Antibody replacements against a clostridial winged helix-turn-helix regulator

The starting design was an antibody Fv lying across the helices and a strand-and-loop region of a winged helix-turn-helix transcriptional regulator from Clostridia. All structures and outcomes here were computed, and none was tested experimentally.

Target sequence: MTDSDYARICKALGDGIRIKIFNILKKDKLTAYKILGKFDITQPTLSYHMRILTQSGLINAQKDGRWTYYSIDQTALEDFLDFLKS

Starting design: VH: EVQLQQSGAELVKPGASVKISCKASGYTFTDYVMNWVKQSRGKSLEWIGYIIPDDGETNYNQRFKGKATLTVDKSSSTAYIQLNSLTSEDSAVYYCARLLSEEYQAMDYWGQGTSVTVSS VL: DIVMTQTTSSLSASLGDRVTISCRASQDLENYLNWYQQKPDGTVKLLLYYASKLQSGVPSRFSGSGSGTDYSLTISNLEPEDIATYYCQQYYKLPTTFGGGTKLEIK

This is the structural model for those sequences.
């Protein structure tokens, strides 16, 4: 990943709601509907946050049947952690 | 053919509890969220909450917390709502309704409704 | 909670007519709105989702329009099976809420 990629990850995590979303995804993949149920936010606000997280590369969106699941991209996370340690 | 078959009408006394069943068929039960909706006579529809059959996770309308409890039995593809401490204000028709998709939150299939009448 | 208002509680129309049922929200929904039909026997059916998308198996004489706070369901060429009460539902924010309904009667 480039410095620009790392900056995009930092921007994605630089928000209170997005940090909380990231934390709940540490435990399991979740649908948008489950995430929406945990926060007092609107549908388009959630969609905005999920777009930023997925565009950063930290969060993957994957269809499974009729559901879209969000999960942490472990490869991207490990690359980012390595960047921070270096 | 998707079907949601609810249990029969209930006539109960104040203070009692009732448990309504909603048996699903014609689709994979664990792939869809189940909603519950109340309709009092001559009034609009009120969303009670949902349950995700795969893991039993629920979300309740604040107005129904403590009144309603949603559960599922995955082995029988059946969703349940239990209503506690019944009063005349709980007299209504109760519907189960399947969620079409998380994106649109539309209820594409509904049970036939279960009438609950609370009388002294 | 978002309040959904259907100011017309009842309306009568003749077979073959075109009717429009209105729904107003207390805030901008950005098209996060669905429409339902409830028959006199209590049977409920999804008609439209996301303001204007037609559910599978629903006749094309049903259509939806509107934006922001004002939405409409239009039924063209009324048929006898269209005797029902029609409800809008917002899903912009939880808890999801419904309009008071518009009862359609056919002469």
């Amino acid at each position: 990943m480039t410095d620009s990629d790392y900056a995009r990850i930092c921007k994605a995590l630089g928000d209170g709601i997005r940090i909380k979303i990231f934390n709940i995804l540490k435990k399991d993949k979740l649908t948008a509907y489950k995430i929406l149920g945990k926060f007092d936010i609107t549908q388009p606000t959630l969609s905005y946050h999920m777009r930023i997280l997925t565009q950063s590369g930290l969060i993957n969106a994957q269809k499974d049947g009729r559901w879209t699941y969000y999960s942490i991209d472990q490869t991207a996370l490990e690359d980012f952690l390595d960047f921070l340690k270096s | 053919e998707v079907q949601l078959q609810q249990s029969g009408a209930e006539l109960v006394k104040p203070g009692a509890s009732v448990k309504i069943s909603c048996k699903a068929s014609g689709y994979t039960f664990t792939d869809y969220v189940m909603n519950w909706v109340k309709q009092s006579r001559g009034k609009s529809l009120e969303w009670i909450g949902y349950i995700i059959p795969d893991d039993g996770e629920t979300n309740y309308n604040q107005r129904f917390k403590g009144k309603a409890t949603l559960t599922v039995d995955k082995s029988s593809s059946t969703a349940y709502i239990q209503l506690n401490s019944l009063t005349s204000e709980d007299s209504a028709v109760y519907y189960c309704a399947r969620l079409l998709s998380e994106e649109y939150q539309a209820m594409d299939y509904w049970g036939q409704g279960t009438s609950v009448t609370v009388s002294s | 909670d978002i309040v959904m208002t259907q100011t017309t509680s009842s309306l009568s129309a003749s077979l073959g007519d075109r009717v429009t049922i209105s729904c107003r929200a207390s805030q901008d929904l950005e098209n996060y709105l669905n429409w339902y039909q409830q028959k006199p026997d209590g049977t409920v059916k999804l008609l439209l989702y996301y303001a204007s998308k037609l559910q599978s198996g629903v006749p094309s004489r049903f259509s939806g329009s509107g934006s922001g706070t004002d939405y409409s369901l239009t039924i063209s060429n009324l048929e006898p099976e269209d005797i029902a009460t029609y409800y809008c539902q917002q899903y912009y924010k939880l808890p999801t809420t419904f309009g008071g309904g518009t009862k359609l009667e056919i002469k």

The heavy chain covered target Y33, K34, K38, R66 and W67, while the light chain lay along target L36 to P44. Numbering is sequential along each chain and follows no antibody scheme.

Round 1. Light-chain E30→S + Q55→L replaced a glutamate that grazed target P44 and a glutamine with no lasting contact. Predicted binding was essentially unchanged, and the starting design remained the parent sequence. Neither new residue engaged the target, which suggested that both positions were peripheral.

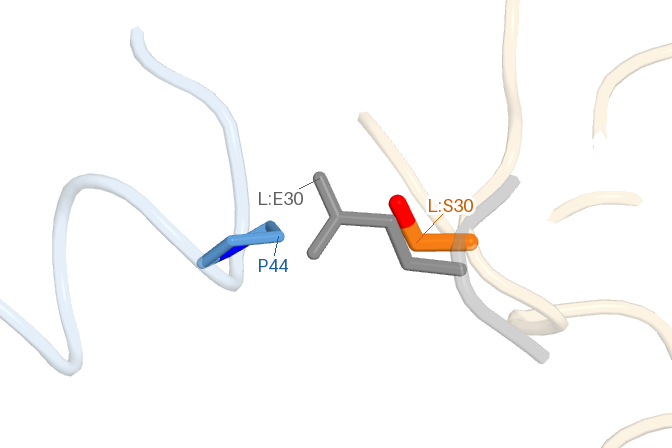
Light-chain E30→S near target P44, with the old side chain gray, the new one orange and target residues blue. Each close-up shows one of several predicted models, with close polar atoms joined by dashes; a bond that most other predictions lack is treated as absent in the text.

Round 2. Heavy-chain Q105→L + light-chain L94→P changed residues resting on target Y33 and L36, respectively. The variant underperformed in silico and was dropped. It had no reliable pose; proline may have distorted its loop, but either replacement could have been responsible.

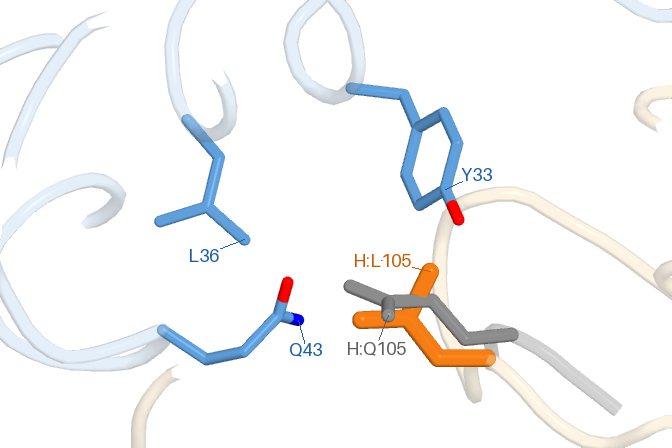
Heavy-chain Q105→L with target Y33, L36 and Q43.

Round 3. Heavy-chain S101→W + light-chain L94→T exchanged a serine brushing target R66 and the leucine against target L36. The pair was predicted to impair binding and was discarded. With no dependable placement, crowding by tryptophan and loss of the leucine's hydrophobic contact were only conjectures.

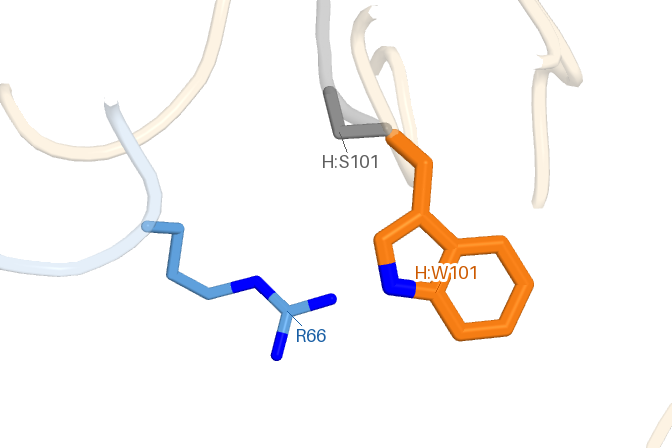
Heavy-chain S101→W beside target R66.

Round 4. Heavy-chain Y50→D + I52→W altered CDR-H2, where the tyrosine met target Y33 and the isoleucine target K34. This design outperformed the parent sequence in silico and took its place. The aspartate kept the Y33 contact and added a hydrogen bond, while the tryptophan spanned target T31, K34 and W67. A short acceptor beside a broad ring probably fitted this patch more closely.

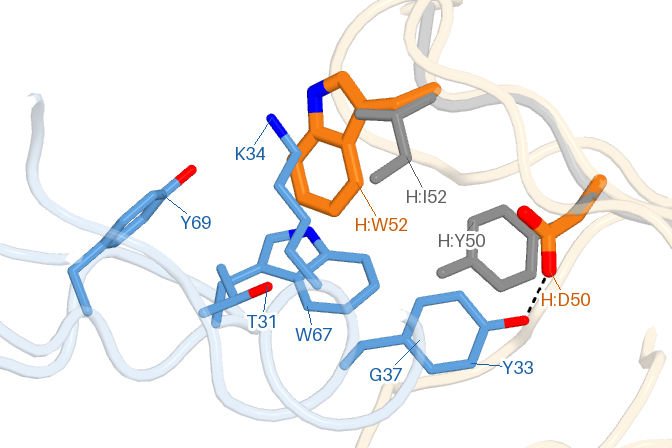
Heavy-chain Y50→D + I52→W among target T31, Y33, K34 and W67.

Round 5. In CDR-H3, heavy-chain S101→N + E103→Y replaced a serine skimming target R66 and W67 and a glutamate with no steady partner. Binding was predicted to improve, and both were carried forward. The asparagine lay against target R66; the tyrosine contacted R66 and W67 and hydrogen-bonded to target T68 and the W67 backbone. Heavy-chain D31 also gained a salt bridge to R66. Engaging two nearly idle positions likely explained the gain.

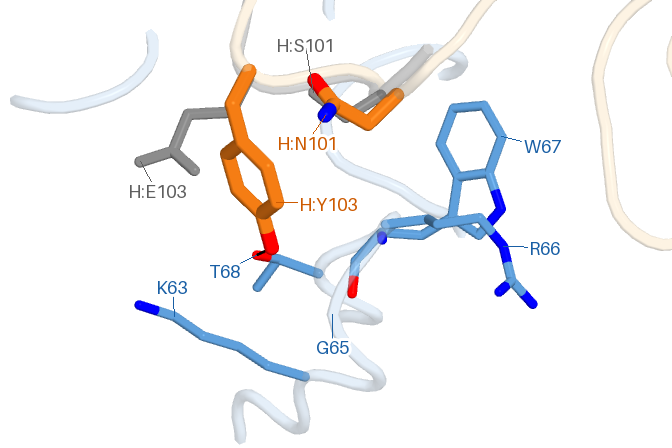
Heavy-chain S101→N + E103→Y with target R66, W67 and T68.

Round 6. Heavy-chain D50→Y + W52→F changed the aspartate bonded to target Y33 and the tryptophan covering target T31, K34 and W67. The result underperformed in silico, so the parent sequence stood. The restored tyrosine bonded to the Y33 backbone, but phenylalanine missed T31, and the bridge from heavy-chain D31 to target R66 disappeared. The pair may have seated the heavy chain less snugly.

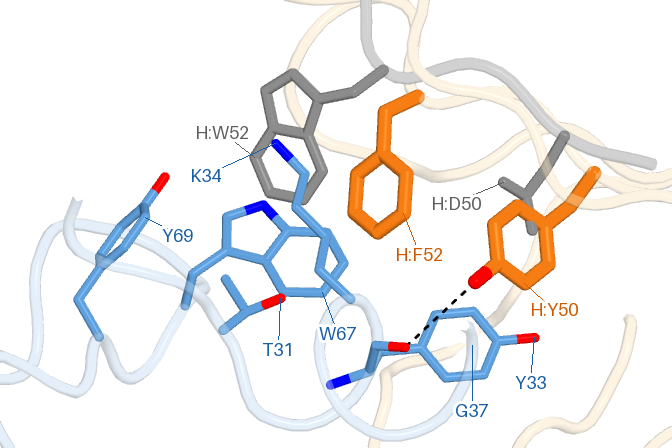
Heavy-chain D50→Y + W52→F facing target T31, Y33, K34 and W67.

Round 7. Heavy-chain V33→Y + light-chain Y91→S involved a valine against target Y33 and W67 and a tyrosine whose backbone bonded to target Q43. Predicted to impair binding, the pair was set aside. Those contacts survived and the new tyrosine bonded to target T31, but heavy-chain W52 lost target T31 and K34, perhaps displaced by its larger neighbour.

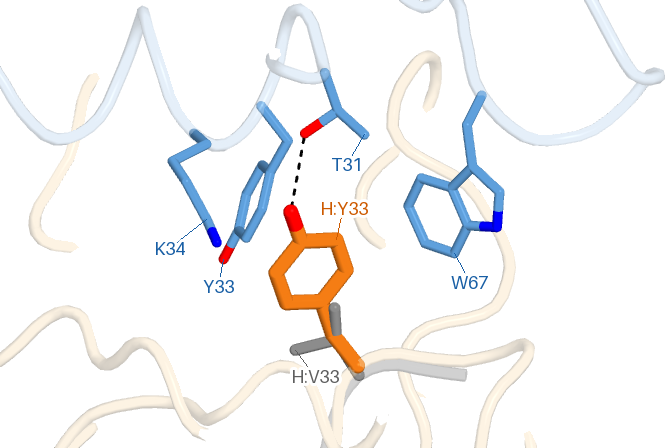
Heavy-chain V33→Y amid target T31, Y33, K34 and W67.

Round 8. Light-chain Y32→G + Y91→F replaced one tyrosine lying on target Q43 and P44 and another backbone-bonded to Q43. In silico the variant underperformed badly and was not kept. Glycine made no lasting contact, and phenylalanine only grazed Q43. Removing the ring over the target's proline plausibly loosened the whole interface, since heavy-chain D31 and E102 also lost contacts.

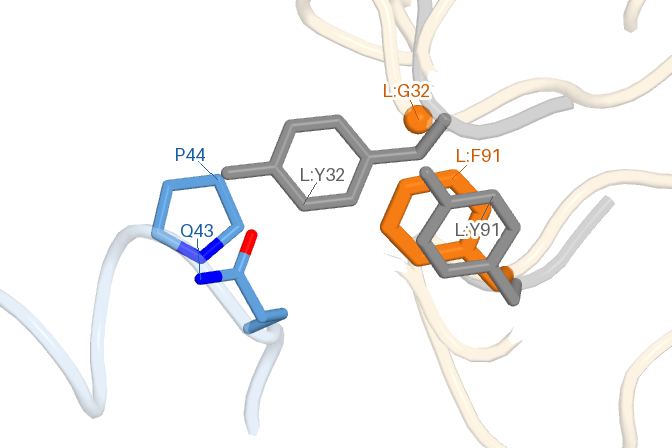
Light-chain Y32→G + Y91→F beside target Q43 and P44.

Round 9. Heavy-chain D31→Y + light-chain K93→W put aromatics in place of residues salt-bridged to target R66 and D40, respectively. This was predicted to impair binding severely, and the parent sequence was retained. Tyrosine kept a backbone bond to target W67 and tryptophan still covered target D40 to T42, but both bridges were gone. Bulk apparently could not substitute for complementary charge.

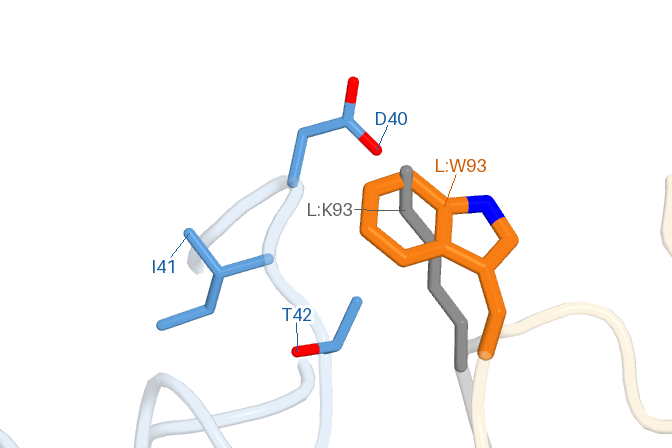
Light-chain K93→W with target D40, I41 and T42.

Round 10. Light-chain E30→Q + Y92→K changed the glutamate grazing target P44 and a tyrosine that lay on target T42 and P44, backbone-bonded to Q43. The variant outperformed in silico and became the parent sequence. Both new residues made the same contacts as before, and light-chain Y91 lost its bond to Q43, so the contacts did not explain the gain.

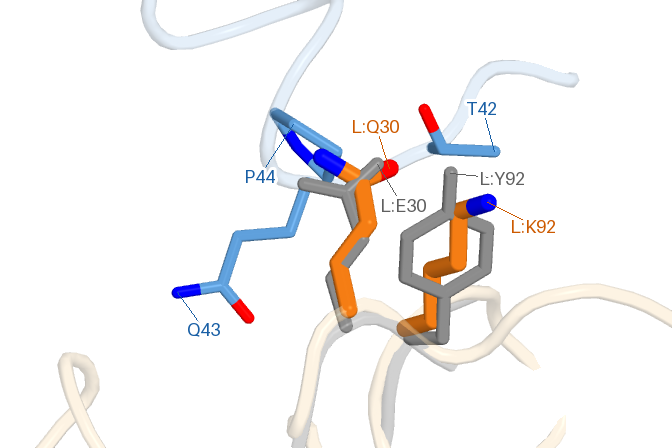
Light-chain E30→Q + Y92→K near target T42, Q43 and P44.

Round 11. Heavy-chain Y32→L + E102→R replaced a tyrosine against target R66 and a glutamate hydrogen-bonded to the backbones of target A32, Y33 and T68. Predicted binding was greatly impaired, and the pair was rejected. No trustworthy pose emerged. Arginine would be a poor substitute for a carboxylate accepting backbone hydrogen bonds, though the leucine may also have contributed.

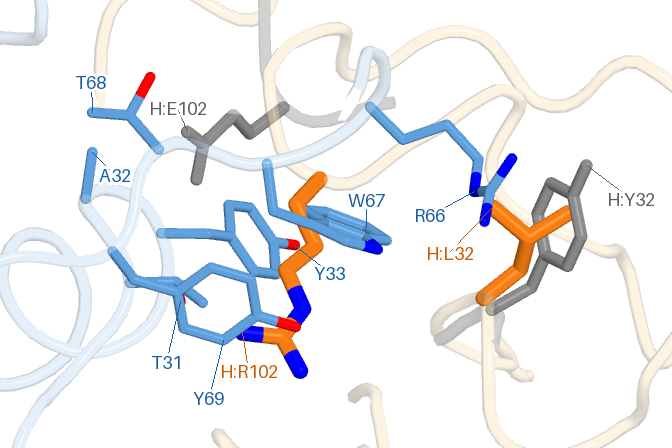
Heavy-chain Y32→L + E102→R, overlaid on the parent's pose, with target A32, Y33, R66, W67 and T68.

Round 12. Light-chain Y32→T + L94→V shortened the tyrosine on target Q43 and P44 and the leucine on target L36. The design underperformed by a wide margin in silico and was abandoned. It could not be placed reliably; perhaps the smaller side chains no longer reached their partners.

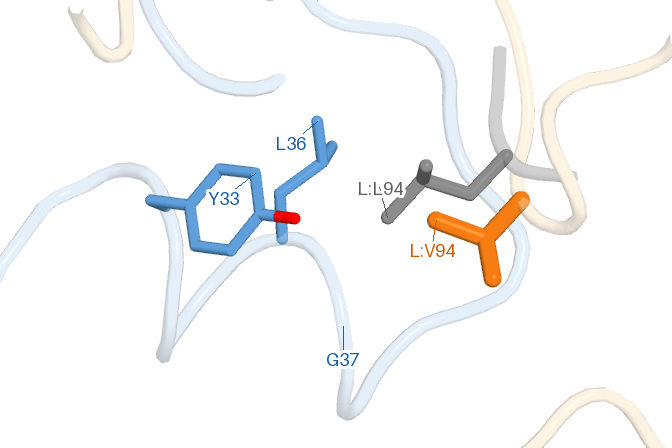
Light-chain L94→V beside target Y33, L36 and G37.

Round 13. Light-chain K93→Y + L94→V exchanged the lysine bridged to target D40 and the leucine touching target L36. These replacements were predicted to impair binding sharply, and neither was kept. The pose was uncertain. Loss of the charge, shortening of the leucine or both could have been the cause.

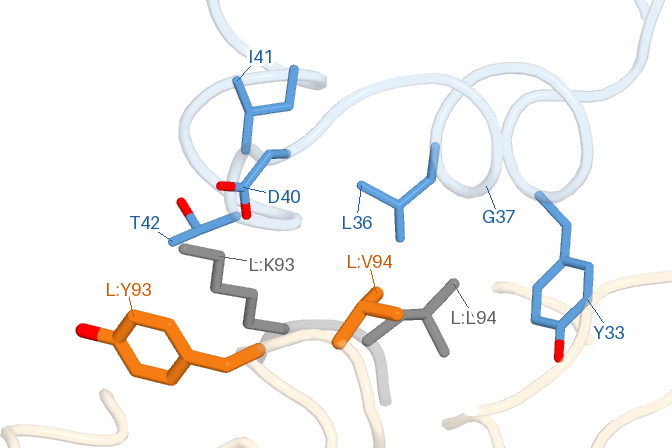
Light-chain K93→Y + L94→V with target L36, D40, I41 and T42.

Round 14. Heavy-chain L100→F + Y103→N changed a leucine brushing target R66 and a tyrosine that lay against R66 and bonded to target T68 and Q43. The variant markedly underperformed in silico, leaving the parent sequence in place. Through their backbones, phenylalanine bonded to R66 and asparagine to Q43. However, heavy-chain positions 101 and 103 stopped packing against R66, and 102 and 103 lost bonds to T68, probably the greater cost.

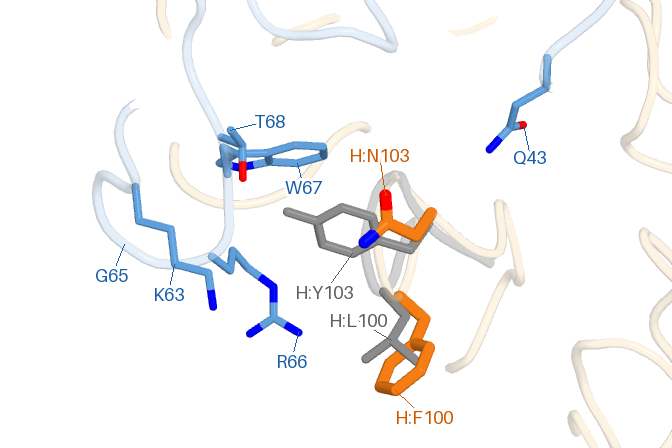
Heavy-chain L100→F + Y103→N among target Q43, R66, W67 and T68.

Round 15. Heavy-chain Y32→Q + D55→Q replaced the tyrosine against target R66 and an aspartate bridged to target K34. A large impairment of binding was predicted, and the pair was dropped. Both glutamines made only glancing contacts. Target R66 lost its bridge to heavy-chain D31 and sat near heavy-chain R98, suggesting a poorer match of charges.

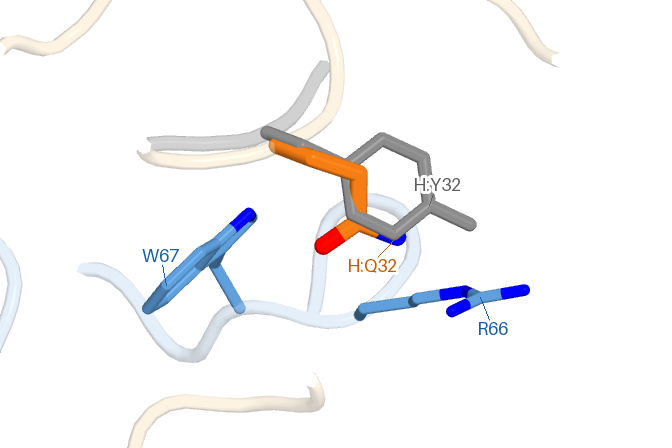
Heavy-chain Y32→Q near target R66 and W67.

Round 16. Heavy-chain D50→E + N101→F enlarged the aspartate bonded to target Y33 and the asparagine on target R66. This design underperformed heavily in silico and was discarded. Without a credible pose the cause stayed open, although crowding at heavy-chain 101 would also fit the tryptophan result in round 3.

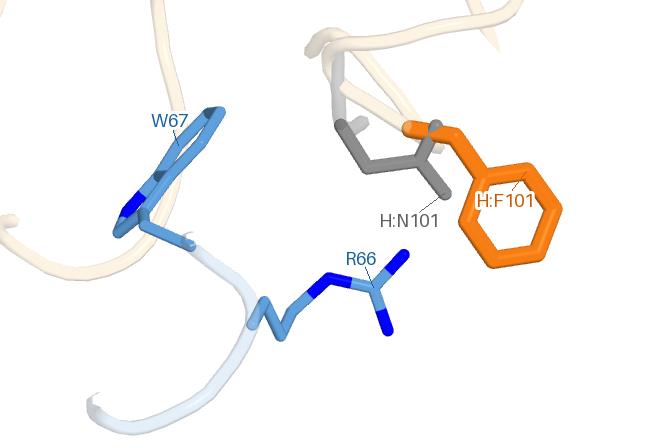
Heavy-chain N101→F beside target R66 and W67.

Round 17. Light-chain K92→R + L94→K changed the lysine along target T42 to P44 and the leucine against target L36. The pair was predicted to impair binding and was not adopted. Arginine preserved the existing contacts, while the new lysine left L36 to touch and hydrogen-bond to target Y33. That bond may not have repaid the lost hydrophobic contact.

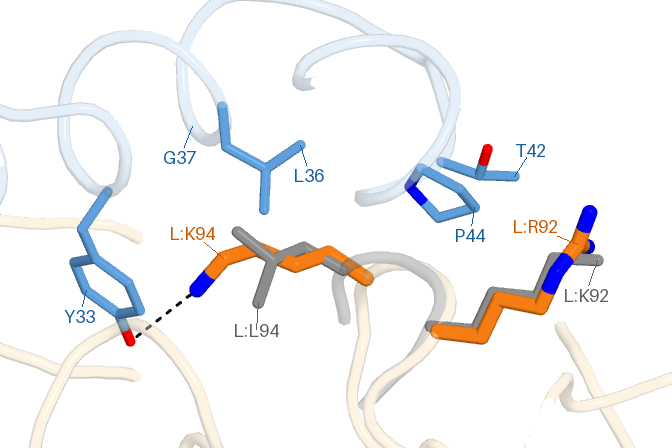
Light-chain K92→R + L94→K with target Y33, L36, T42 and P44.

The best design came from round 10 and carried heavy-chain Y50→D + I52→W + S101→N + E103→Y and light-chain E30→Q + Y92→K. It far outperformed the start in silico, though its interface was predicted with only moderate confidence.

Final design: VH: EVQLQQSGAELVKPGASVKISCKASGYTFTDYVMNWVKQSRGKSLEWIGDIWPDDGETNYNQRFKGKATLTVDKSSSTAYIQLNSLTSEDSAVYYCARLLNEYYQAMDYWGQGTSVTVSS VL: DIVMTQTTSSLSASLGDRVTISCRASQDLQNYLNWYQQKPDGTVKLLLYYASKLQSGVPSRFSGSGSGTDYSLTISNLEPEDIATYYCQQYKKLPTTFGGGTKLEIK

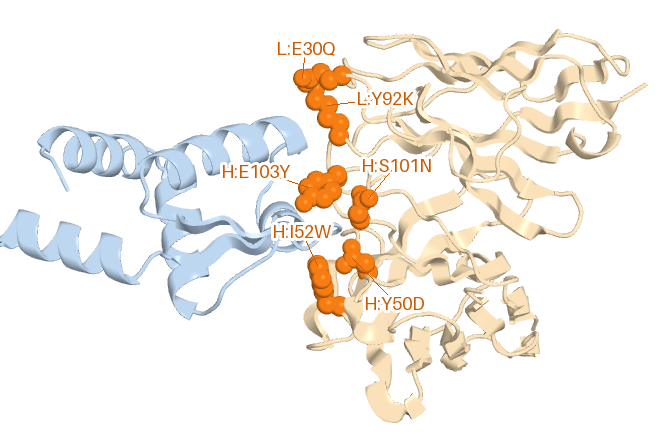
The final complex, with the target pale blue, the binder pale orange and side chains that differ from the start as orange spheres.

Because replacements came in pairs, each position's preference was an inference. Around target Y33 and W67, the predictions favored a compact heavy-chain V33, a short acceptor at D50 and a broad ring at W52. In heavy-chain CDR-H3, they favored the E102 carboxylate against the target backbone, flanked by a modest polar N101 and an aromatic, hydrogen-bonding Y103. They also favored matched charges: heavy-chain D31 opposite target R66, heavy-chain D55 and E57 by target K34 and K38, and light-chain K93 opposite target D40. The preferred light chain kept Y32 over target Q43 and P44 and leucine at 94 against target L36, while its position 92 held a backbone bond with several side chains.

The predictions disfavored pairs that removed those charges, shrank light-chain Y32 or heavy-chain W52 or Y103, put large aromatics at heavy-chain 33 or 101, or replaced light-chain L94.